Client: The target is a 3'-5' exonuclease domain-containing protein from Nelumbo nucifera.

Target sequence: MNNDNISIRHHRKASVKPHRAFTVNFFGNKIRTIVTTNFAVVKKWVYKIRYFYRARRDQLVIGLGVQWPVNDPSQSYTLQLCVGRHCLVLHLFYTRYVPRIFHRFLADGRNTFVGIWNYNDEIKLRKSQQKLLVSRLVDVRCVAAARMDMSLQASMETLAEAILGREGVNKHIEIATSDWGRGFLSKEQVLYACLDAFASSEIGKKLEAWDWTD

Starting minibinder: MSEEEKEKLLKEIEEVEKIITKMQMKKHDKVDDLFDALRNLVKKIVESEEEKKKYLEKVDELDDELSEKVYDFFEKLLDIVDELREKVKKS

Computed backbone of the complex, before any changes:
């Protein structure tokens, strides 16, 4: 939030839309971020990802993160996914169900979902109302430790600096512990979720996480 | 086969692939148009919030089913394209 190279813009529109749209700037990279609870929006996002990234479908790296409020840590309230410069923030707590293509996307073993300190994310997603199963979730800390001799205790900031050459990539605790159960996520929460997923995906790509085995 | 013949065939395969993927996107757009129109009708006609919810769930299920079938059909076409590409590369 206090880094001039990281910012967010909300695209407010007069027409009714089943999603909120933002542009997150990350060191000049413009990340198209969509926040939604809508079945059709999720469906369309998955089809666009499969269309744009078809050539890389066997090596696709997807940043994955989850958020929850302090008073209900047993399940995920949000799921953020980032592929290249396309980010989806799905507010699971307010989402009735998701399309089958989304379940298939998460369950597709060709997809490598990456995150940082993501030990409990799989369990929290399974406990969500939608009972989401992610077939291949990787912690890029483990990959960085093995392939670049980095500490397993590395933060997002440390990994972004060492691997992406980007300083000041900090995930603020006050946003991390905020109320993710509120009806409309704040710009700061959307930025946090997008940053989490995007940075993880970029780190995972640099580390070539698609061929990682535990 | 000569390297020039291989290169020409790979370019032809790429052009067919572009046609398939462009058509796939158009078909998904049409499915979206259909179900968006149907959802709009449900919202206009059905007054009860409980009943409206039930109709929208049925519409979403049919949307999901048709969308998945369209996706799978075009993936079969692209599988053929992928197989042809491999045959040319190995020739």
């Amino acid at each position: 939030m206090n880094n001039d190279n990281i910012s967010i813009r909300h695209h407010r529109k007069a027409s009714v839309k089943p999603h909120r749209a933002f542009t997150v700037n990350f060191f000049g990279n413009k990340i198209r971020t969509i926040v939604t609870t809508n079945f059709a929006v999720v469906k369309k996002w998955v089809y666009k990802i499969r269309y744009f990234y078809r050539a890389r479908r066997d090596q696709l790296v997807i940043g994955l993160g989850v958020q929850w409020p302090v008073n209900d840590p047993s399940q995920s309230y949000t799921l953020q996914l980032c592929v290249g410069r396309h980010c989806l923030v799905l507010h699971l707590f307010y989402t009735r169900y998701v399309p089958r293509i989304f379940h298939r996307f998460l369950a597709d073993g060709r997809n490598t979902f990456v995150g940082i300190w993501n030990y409990n994310d799989e369990i929290k997603l399974r406990k969500s109302q939608q009972k989401l199963l992610v077939s291949r979730l990787v912690d890029v800390r483990c990959v960085a430790a093995a392939r670049m001799d980095m500490s397993l205790q590395a933060s997002m900031e440390t990994l972004a600096e060492a691997i992406l050459g980007r300083e000041g990539v900090n995930k603020h605790i006050e946003i991390a512990t905020s109320d993710w159960g509120r009806g409309f996520l704040s710009k700061e929460q959307v930025l946090y979720a997008c940053l989490d997923a995007f940075a993880s995906s970029e780190i995972g790509k640099k580390l070539e996480a698609w061929d990682w085995t535990d | 086969m000569s390297e020039e013949e291989k290169e020409k065939l790979l370019k032809e395969i790429e052009e067919v692939e572009k046609i398939i993927t462009k058509m796939q996107m158009k078909k998904h757009d049409k499915v979206d148009d259909l179900f968006d129109a149907l959802r709009n009708l449900v919202k206009k006609i059905v007054e009860s919030e409980e009943e409206k919810k039930k109709y929208l769930e049925k519409v979403d299920e049919l949307d999901d089913e048709l969308s998945e079938k369209v996706y799978d059909f075009f993936e079969k076409l692209l599988d053929i394209v992928d197989e042809l590409r491999e045959k040319v590369k190995k020739s």

Consultant: All structures and outcomes here are computed rather than measured, with each mutation's effect inferred from a predicted interface.

Client: What happens in the first trial, binder Asp64 to Leu?

Consultant: It is expected to reduce affinity. Asp64, on the second helix, pairs with the charge of target Arg100 and hydrogen-bonds to its backbone. Leucine can do neither, and it rests against target Phe39 and Tyr97 as the binder shifts.

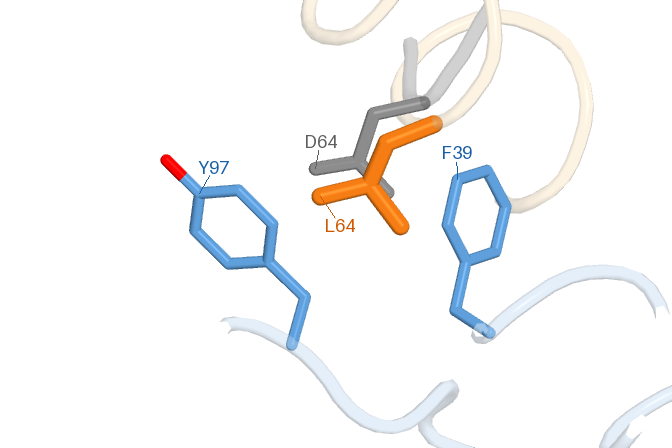
Asp64 to Leu near target Phe39 and Tyr97, with the old binder overlaid on the new pose, the old side chain gray, the new one orange and target residues blue. The close-ups each come from a single predicted structure, whose polar contacts are dashed; some don't hold up in repeat predictions, and the text doesn't count them.

Client: And Ser67 to Ala?

Consultant: The modelled interface deteriorates. Alanine still touches target Lys43, but the hydrogen bond to it disappears, as does contact with target Tyr47. The serine hydroxyl appears useful here.

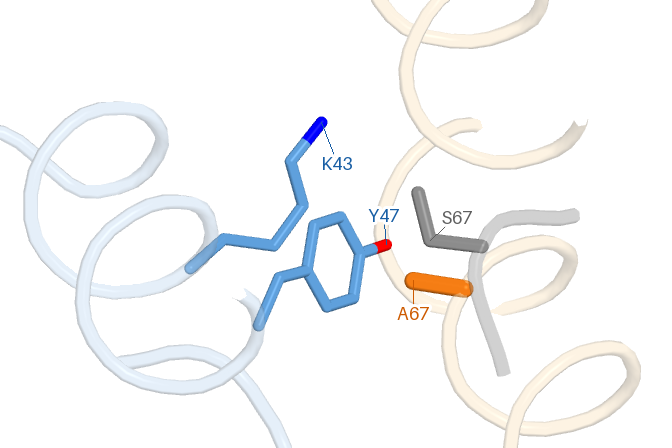
Ser67 to Ala beside target Lys43 and Tyr47.

Client: What about Asp32 to Asn, Glu68 to Lys and Asp72 to Tyr?

Consultant: This is expected to be a far weaker binder, and it cannot be placed reliably on the target. The original acids pair with target Lys43, Arg100 and Arg104. Removing them while adding a positive charge probably spoils that attraction.

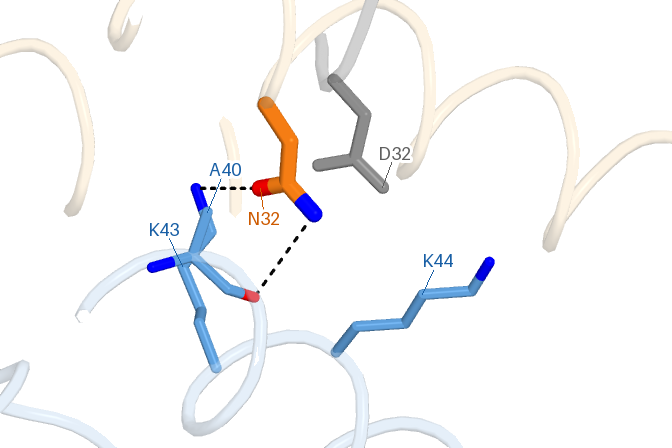
Asp32 to Asn with target Ala40, Lys43 and Lys44.

Client: Glu65 to Ala?

Consultant: Predicted affinity is essentially unchanged, so the starting design remains the baseline. Either side chain only grazes target Arg100, leaving little to lose.

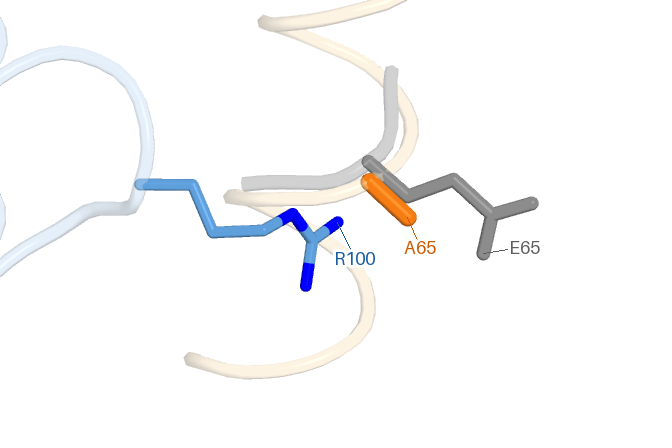
Glu65 to Ala near target Arg100.

Client: How does Glu68 to Asp fare?

Consultant: It is predicted to stabilize the complex and becomes the baseline. The shorter acid keeps its salt bridge to target Arg104 and lies against Arg100 without pairing with its charge. That hardly explains a gain, which may instead come from binder Met25 and Asp32 now reaching target Tyr47.

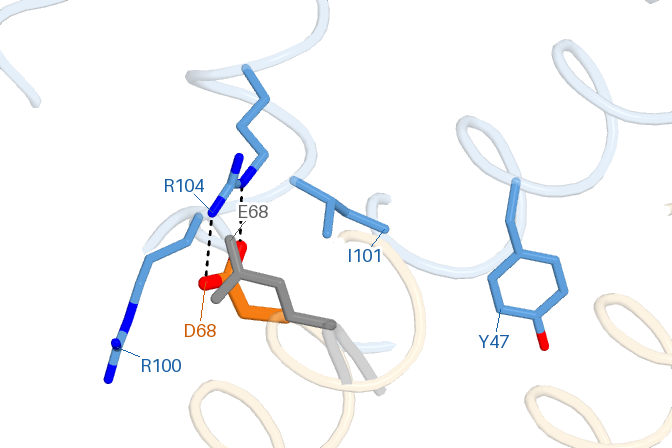
Glu68 to Asp with target Tyr47, Arg100, Ile101 and Arg104.

Client: Asp63 to Glu, Leu78 to Phe and Asp79 to Asn?

Consultant: The modelled interface deteriorates sharply. The binder shifts, and Glu63 hydrogen-bonds to target Tyr97 instead of pairing with Lys43. Phe78 still meets target Arg54, but neutral Asn79 gives up salt bridges to target Arg57 and Arg110. Lost charge pairing is a plausible cause.

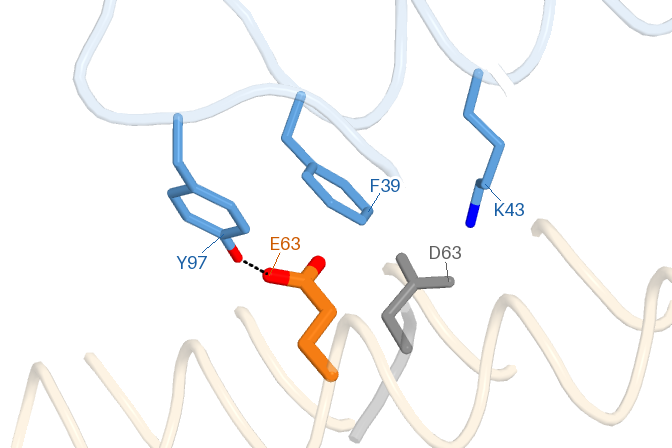
Asp63 to Glu among target Phe39, Lys43 and Tyr97.

Client: What of Glu17 to Lys, Asp79 to Gly and Arg85 to Ala?

Consultant: Together they are expected to reduce affinity. The pose shifts, position 17 loses its salt bridge to target Arg54, and 79 loses those to Arg57 and Arg110. Ala85 removes a positive charge near target Arg54, apparently too little compensation. Glycine may also loosen the helix.

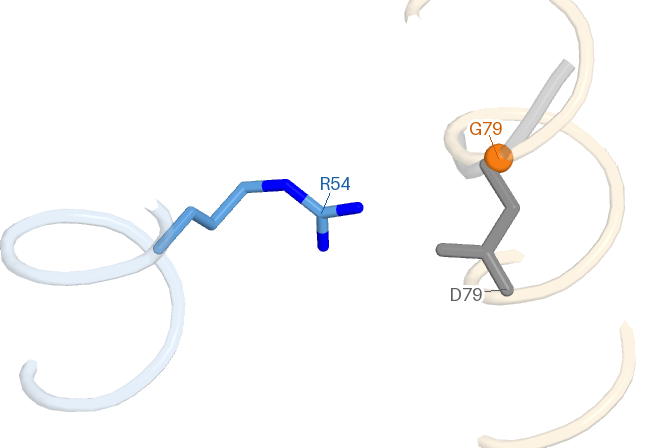
Asp79 to Gly near target Arg54, with the old binder overlaid on the new pose.

Client: Met25 to Asp, Asp36 to Arg and Ser67 to Leu?

Consultant: These are predicted to destabilize the complex. The binder sits differently, with Asp25 pairing with target Lys44 and Lys48, whereas methionine lies against Tyr47 and Tyr51. Arg36 loses the salt bridge to target Lys44, and Leu67 touches target Lys43 without the hydrogen bond. New salt bridges alone do not guarantee a gain.

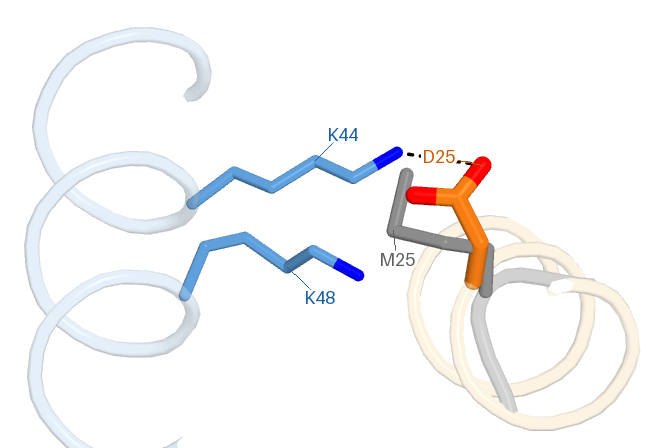
Met25 to Asp near target Lys44 and Lys48, with the old binder overlaid on the new pose.

Client: And Glu17 to Leu, Arg39 to Glu and Asp79 to Pro?

Consultant: A much weaker binder is expected, with no dependable bound arrangement. Binder Arg39 is peripheral in the baseline, but the replaced acids engage target Arg54, Arg57 and Arg110. Proline may also disrupt the second helix.

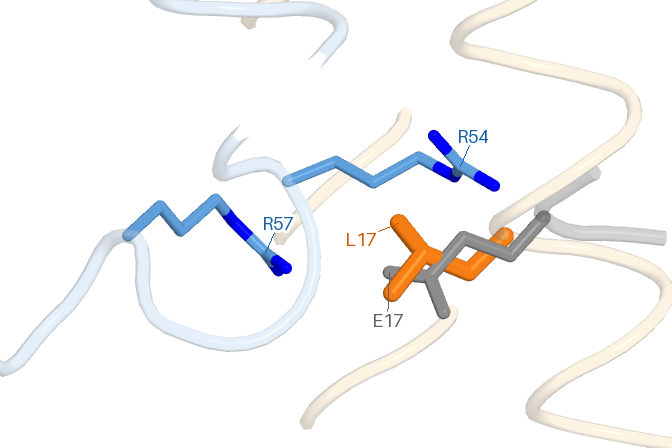
Glu17 to Leu with target Arg54 and Arg57.

Client: Lys22 to Met, Asp32 to Glu and Asp79 to Gln?

Consultant: This trial is predicted to destabilize the complex greatly. Met22 gains contact with target Tyr51, but the longer Glu32 leaves target Lys43 and Tyr47 to pair with Lys44. Gln79 loses hold of target Arg57 and Arg110. Either loss could be responsible.

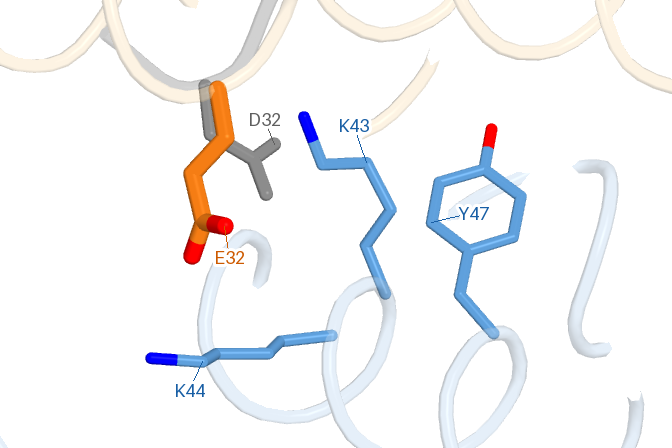
Asp32 to Glu beside target Lys43, Lys44 and Tyr47.

Client: How about Lys53 to Leu, Glu75 to Trp and Leu78 to Glu?

Consultant: The modelled interface deteriorates. Leu53 removes a like charge near target Arg96, and Glu78 adds salt bridges to target Arg54 and Arg57. However, Trp75 merely lies against target Arg50, Arg57 and Arg110, where glutamate pairs with their charges, which may outweigh those gains.

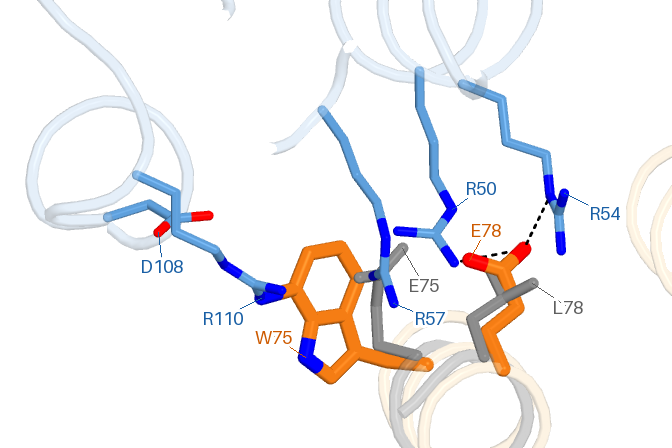
Glu75 to Trp and Leu78 to Glu with target Arg50, Arg54, Arg57 and Arg110.

Client: What does Leu78 to Phe do alone?

Consultant: It is expected to reduce affinity. Both side chains rest on target Arg54, so the local contacts give no clear reason. Farther away, binder Met25 loses its contact with target Tyr47, and Asp32 its hydrogen bond there.

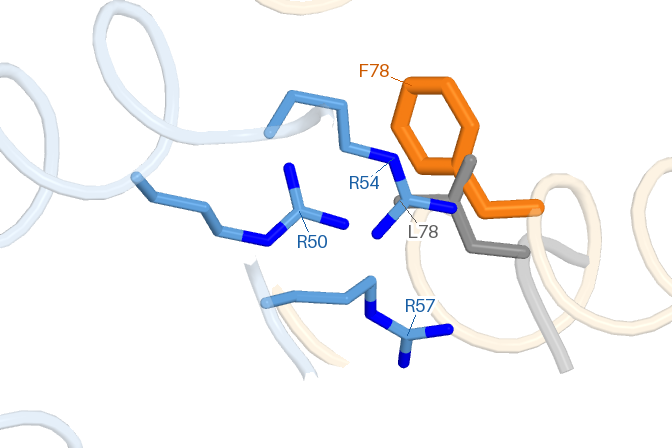
Leu78 to Phe near target Arg50, Arg54 and Arg57.

Client: Glu15 to Lys, Asp29 to Glu and Glu65 to Asp?

Consultant: These are expected to enhance affinity, and all join the baseline. Position 15 stays off the target and 29 only brushes target Tyr47, while Asp65 forms a salt bridge to target Arg100 that glutamate lacks. That is the likeliest contributor, though it is not tested alone.

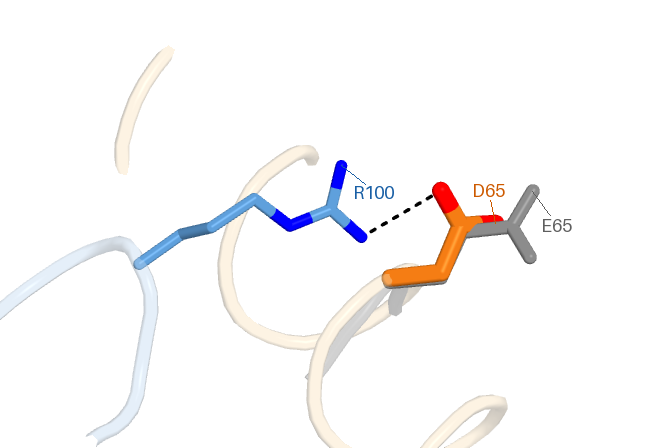
Glu65 to Asp beside target Arg100.

Client: And Gln24 to Phe, His28 to Gln and Asp60 to Tyr?

Consultant: The modelled interface improves, making this the baseline. On the first helix, Phe24 makes a new contact with target Tyr47, which Gln28 touches as histidine does. Tyr60 gives up a hydrogen bond to target Tyr97 but lies against both that ring and Phe39. The binder shifts, and its Asp68 now pairs with target Arg100 too. Aromatic packing plausibly helps, but the credit cannot be divided.

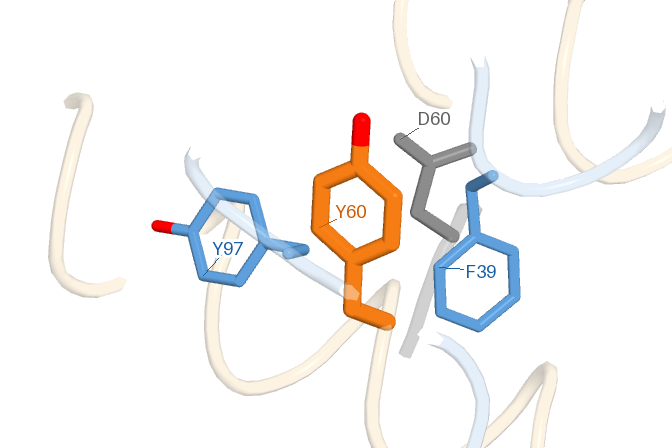
Asp60 to Tyr with target Phe39 and Tyr97.

Client: Asp63 to Glu, Asp64 to Asn and Tyr71 to Ile?

Consultant: The result is expected to be a weaker binder. Asn64 keeps the hydrogen bond to the backbone of target Arg100, and Ile71 still meets target Tyr47 and Ile101. The cost may lie in the salt bridges lost from position 63 to target Lys43 and from binder Asp72 to target Arg104.

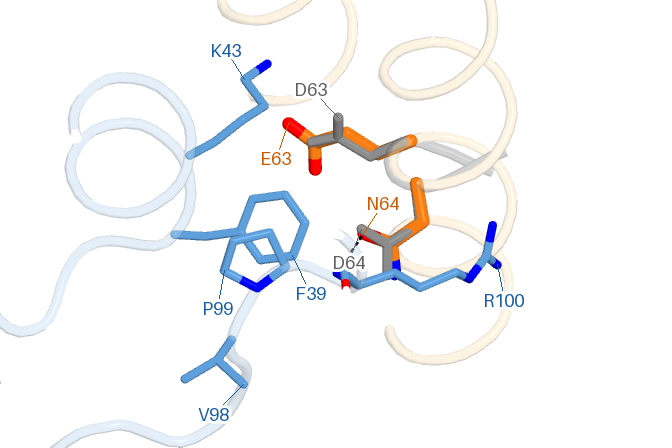
Asp64 to Asn and Asp63 to Glu near target Phe39, Lys43, Pro99 and Arg100.

Client: What about Phe24 to Met, Asp63 to Asn and Asp82 to Glu?

Consultant: They are predicted to destabilize the complex. Met24 keeps target Tyr47 and adds Tyr51, but Asn63 loses the salt bridge to target Lys43, and Glu82 the one to target Arg54. Keeping a charge does not always preserve its pairing.

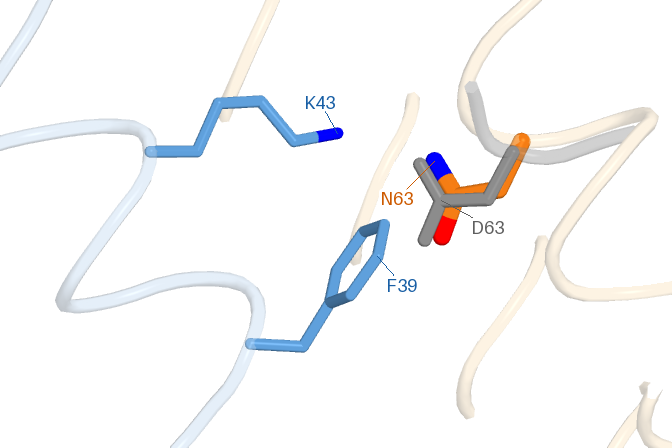
Asp63 to Asn beside target Phe39 and Lys43.

Client: Thr21 to Ile, Lys53 to Gln and Tyr60 to Leu?

Consultant: Reduced affinity is expected. Ile21 still meets target Tyr51, Leu60 still meets target Phe39 and Tyr97, and Gln53 removes a like charge near target Arg96. These contacts leave the decline unexplained, though leucine may fit those rings less well than tyrosine.

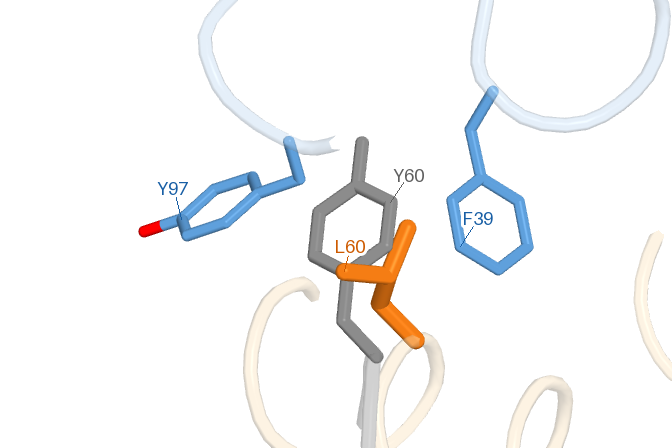
Tyr60 to Leu with target Phe39 and Tyr97.

Client: And Tyr71 to Gly?

Consultant: The modelled interface deteriorates. Glycine has no side chain to lay against target Tyr47 and Ile101, and binder Asp72 loses its salt bridge to target Arg104. Lost packing and a more flexible helix could both contribute.

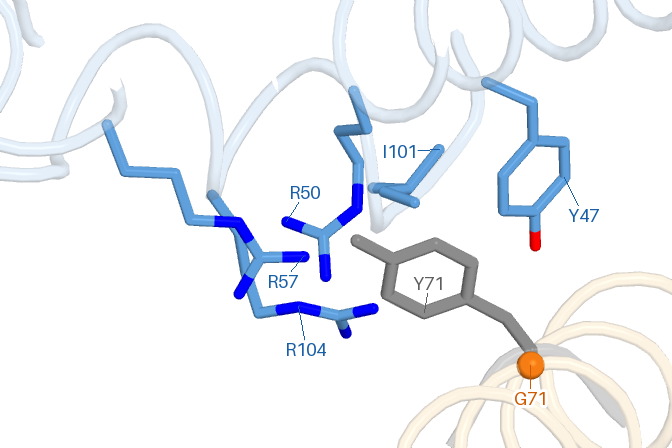
Tyr71 to Gly among target Tyr47, Arg50, Ile101 and Arg104.

Client: Which design is best overall?

Consultant: The one carrying Glu15 to Lys, Gln24 to Phe, His28 to Gln, Asp29 to Glu, Asp60 to Tyr, Glu65 to Asp and Glu68 to Asp. It is expected to be a far stronger binder than the starting design, and its interface is predicted with confidence.

Its sequence: MSEEEKEKLLKEIEKVEKIITKMFMKKQEKVDDLFDALRNLVKKIVESEEEKKKYLEKVYELDDDLSDKVYDFFEKLLDIVDELREKVKKS

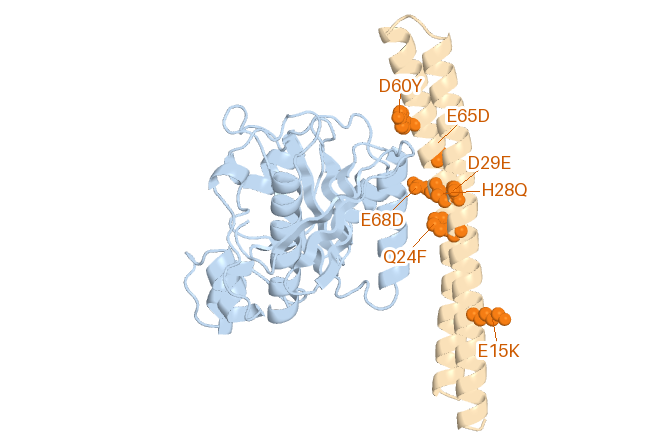
The whole final complex, with the target pale blue, the binder pale orange and side chains that differ from the start as orange spheres.

Client: So what does this target want from a binder?

Consultant: The predictions favor acids facing its basic surface. Binder Asp32 and Asp63 pair with target Lys43; Asp65, Asp68 and Asp72 cover target Arg100 and Arg104; and Glu75, Asp79 and Asp82 gather around target Arg54 and Arg57. Length matters too: aspartate beats glutamate at 68, and combined mutations suggest the same at 32, 63, 65 and 82.

They also favor aromatic side chains against the target's rings, with binder Phe24 and Tyr71 on target Tyr47, and binder Tyr60 on target Phe39 and Tyr97. Binder Asp64 and Ser67 supply hydrogen bonds worth keeping.

They disfavor nonpolar replacements at 64 and 67, phenylalanine at 78 and glycine at 71. Every trial that removes Asp79 also fares worse, though always alongside other mutations, so that acid is best left in place.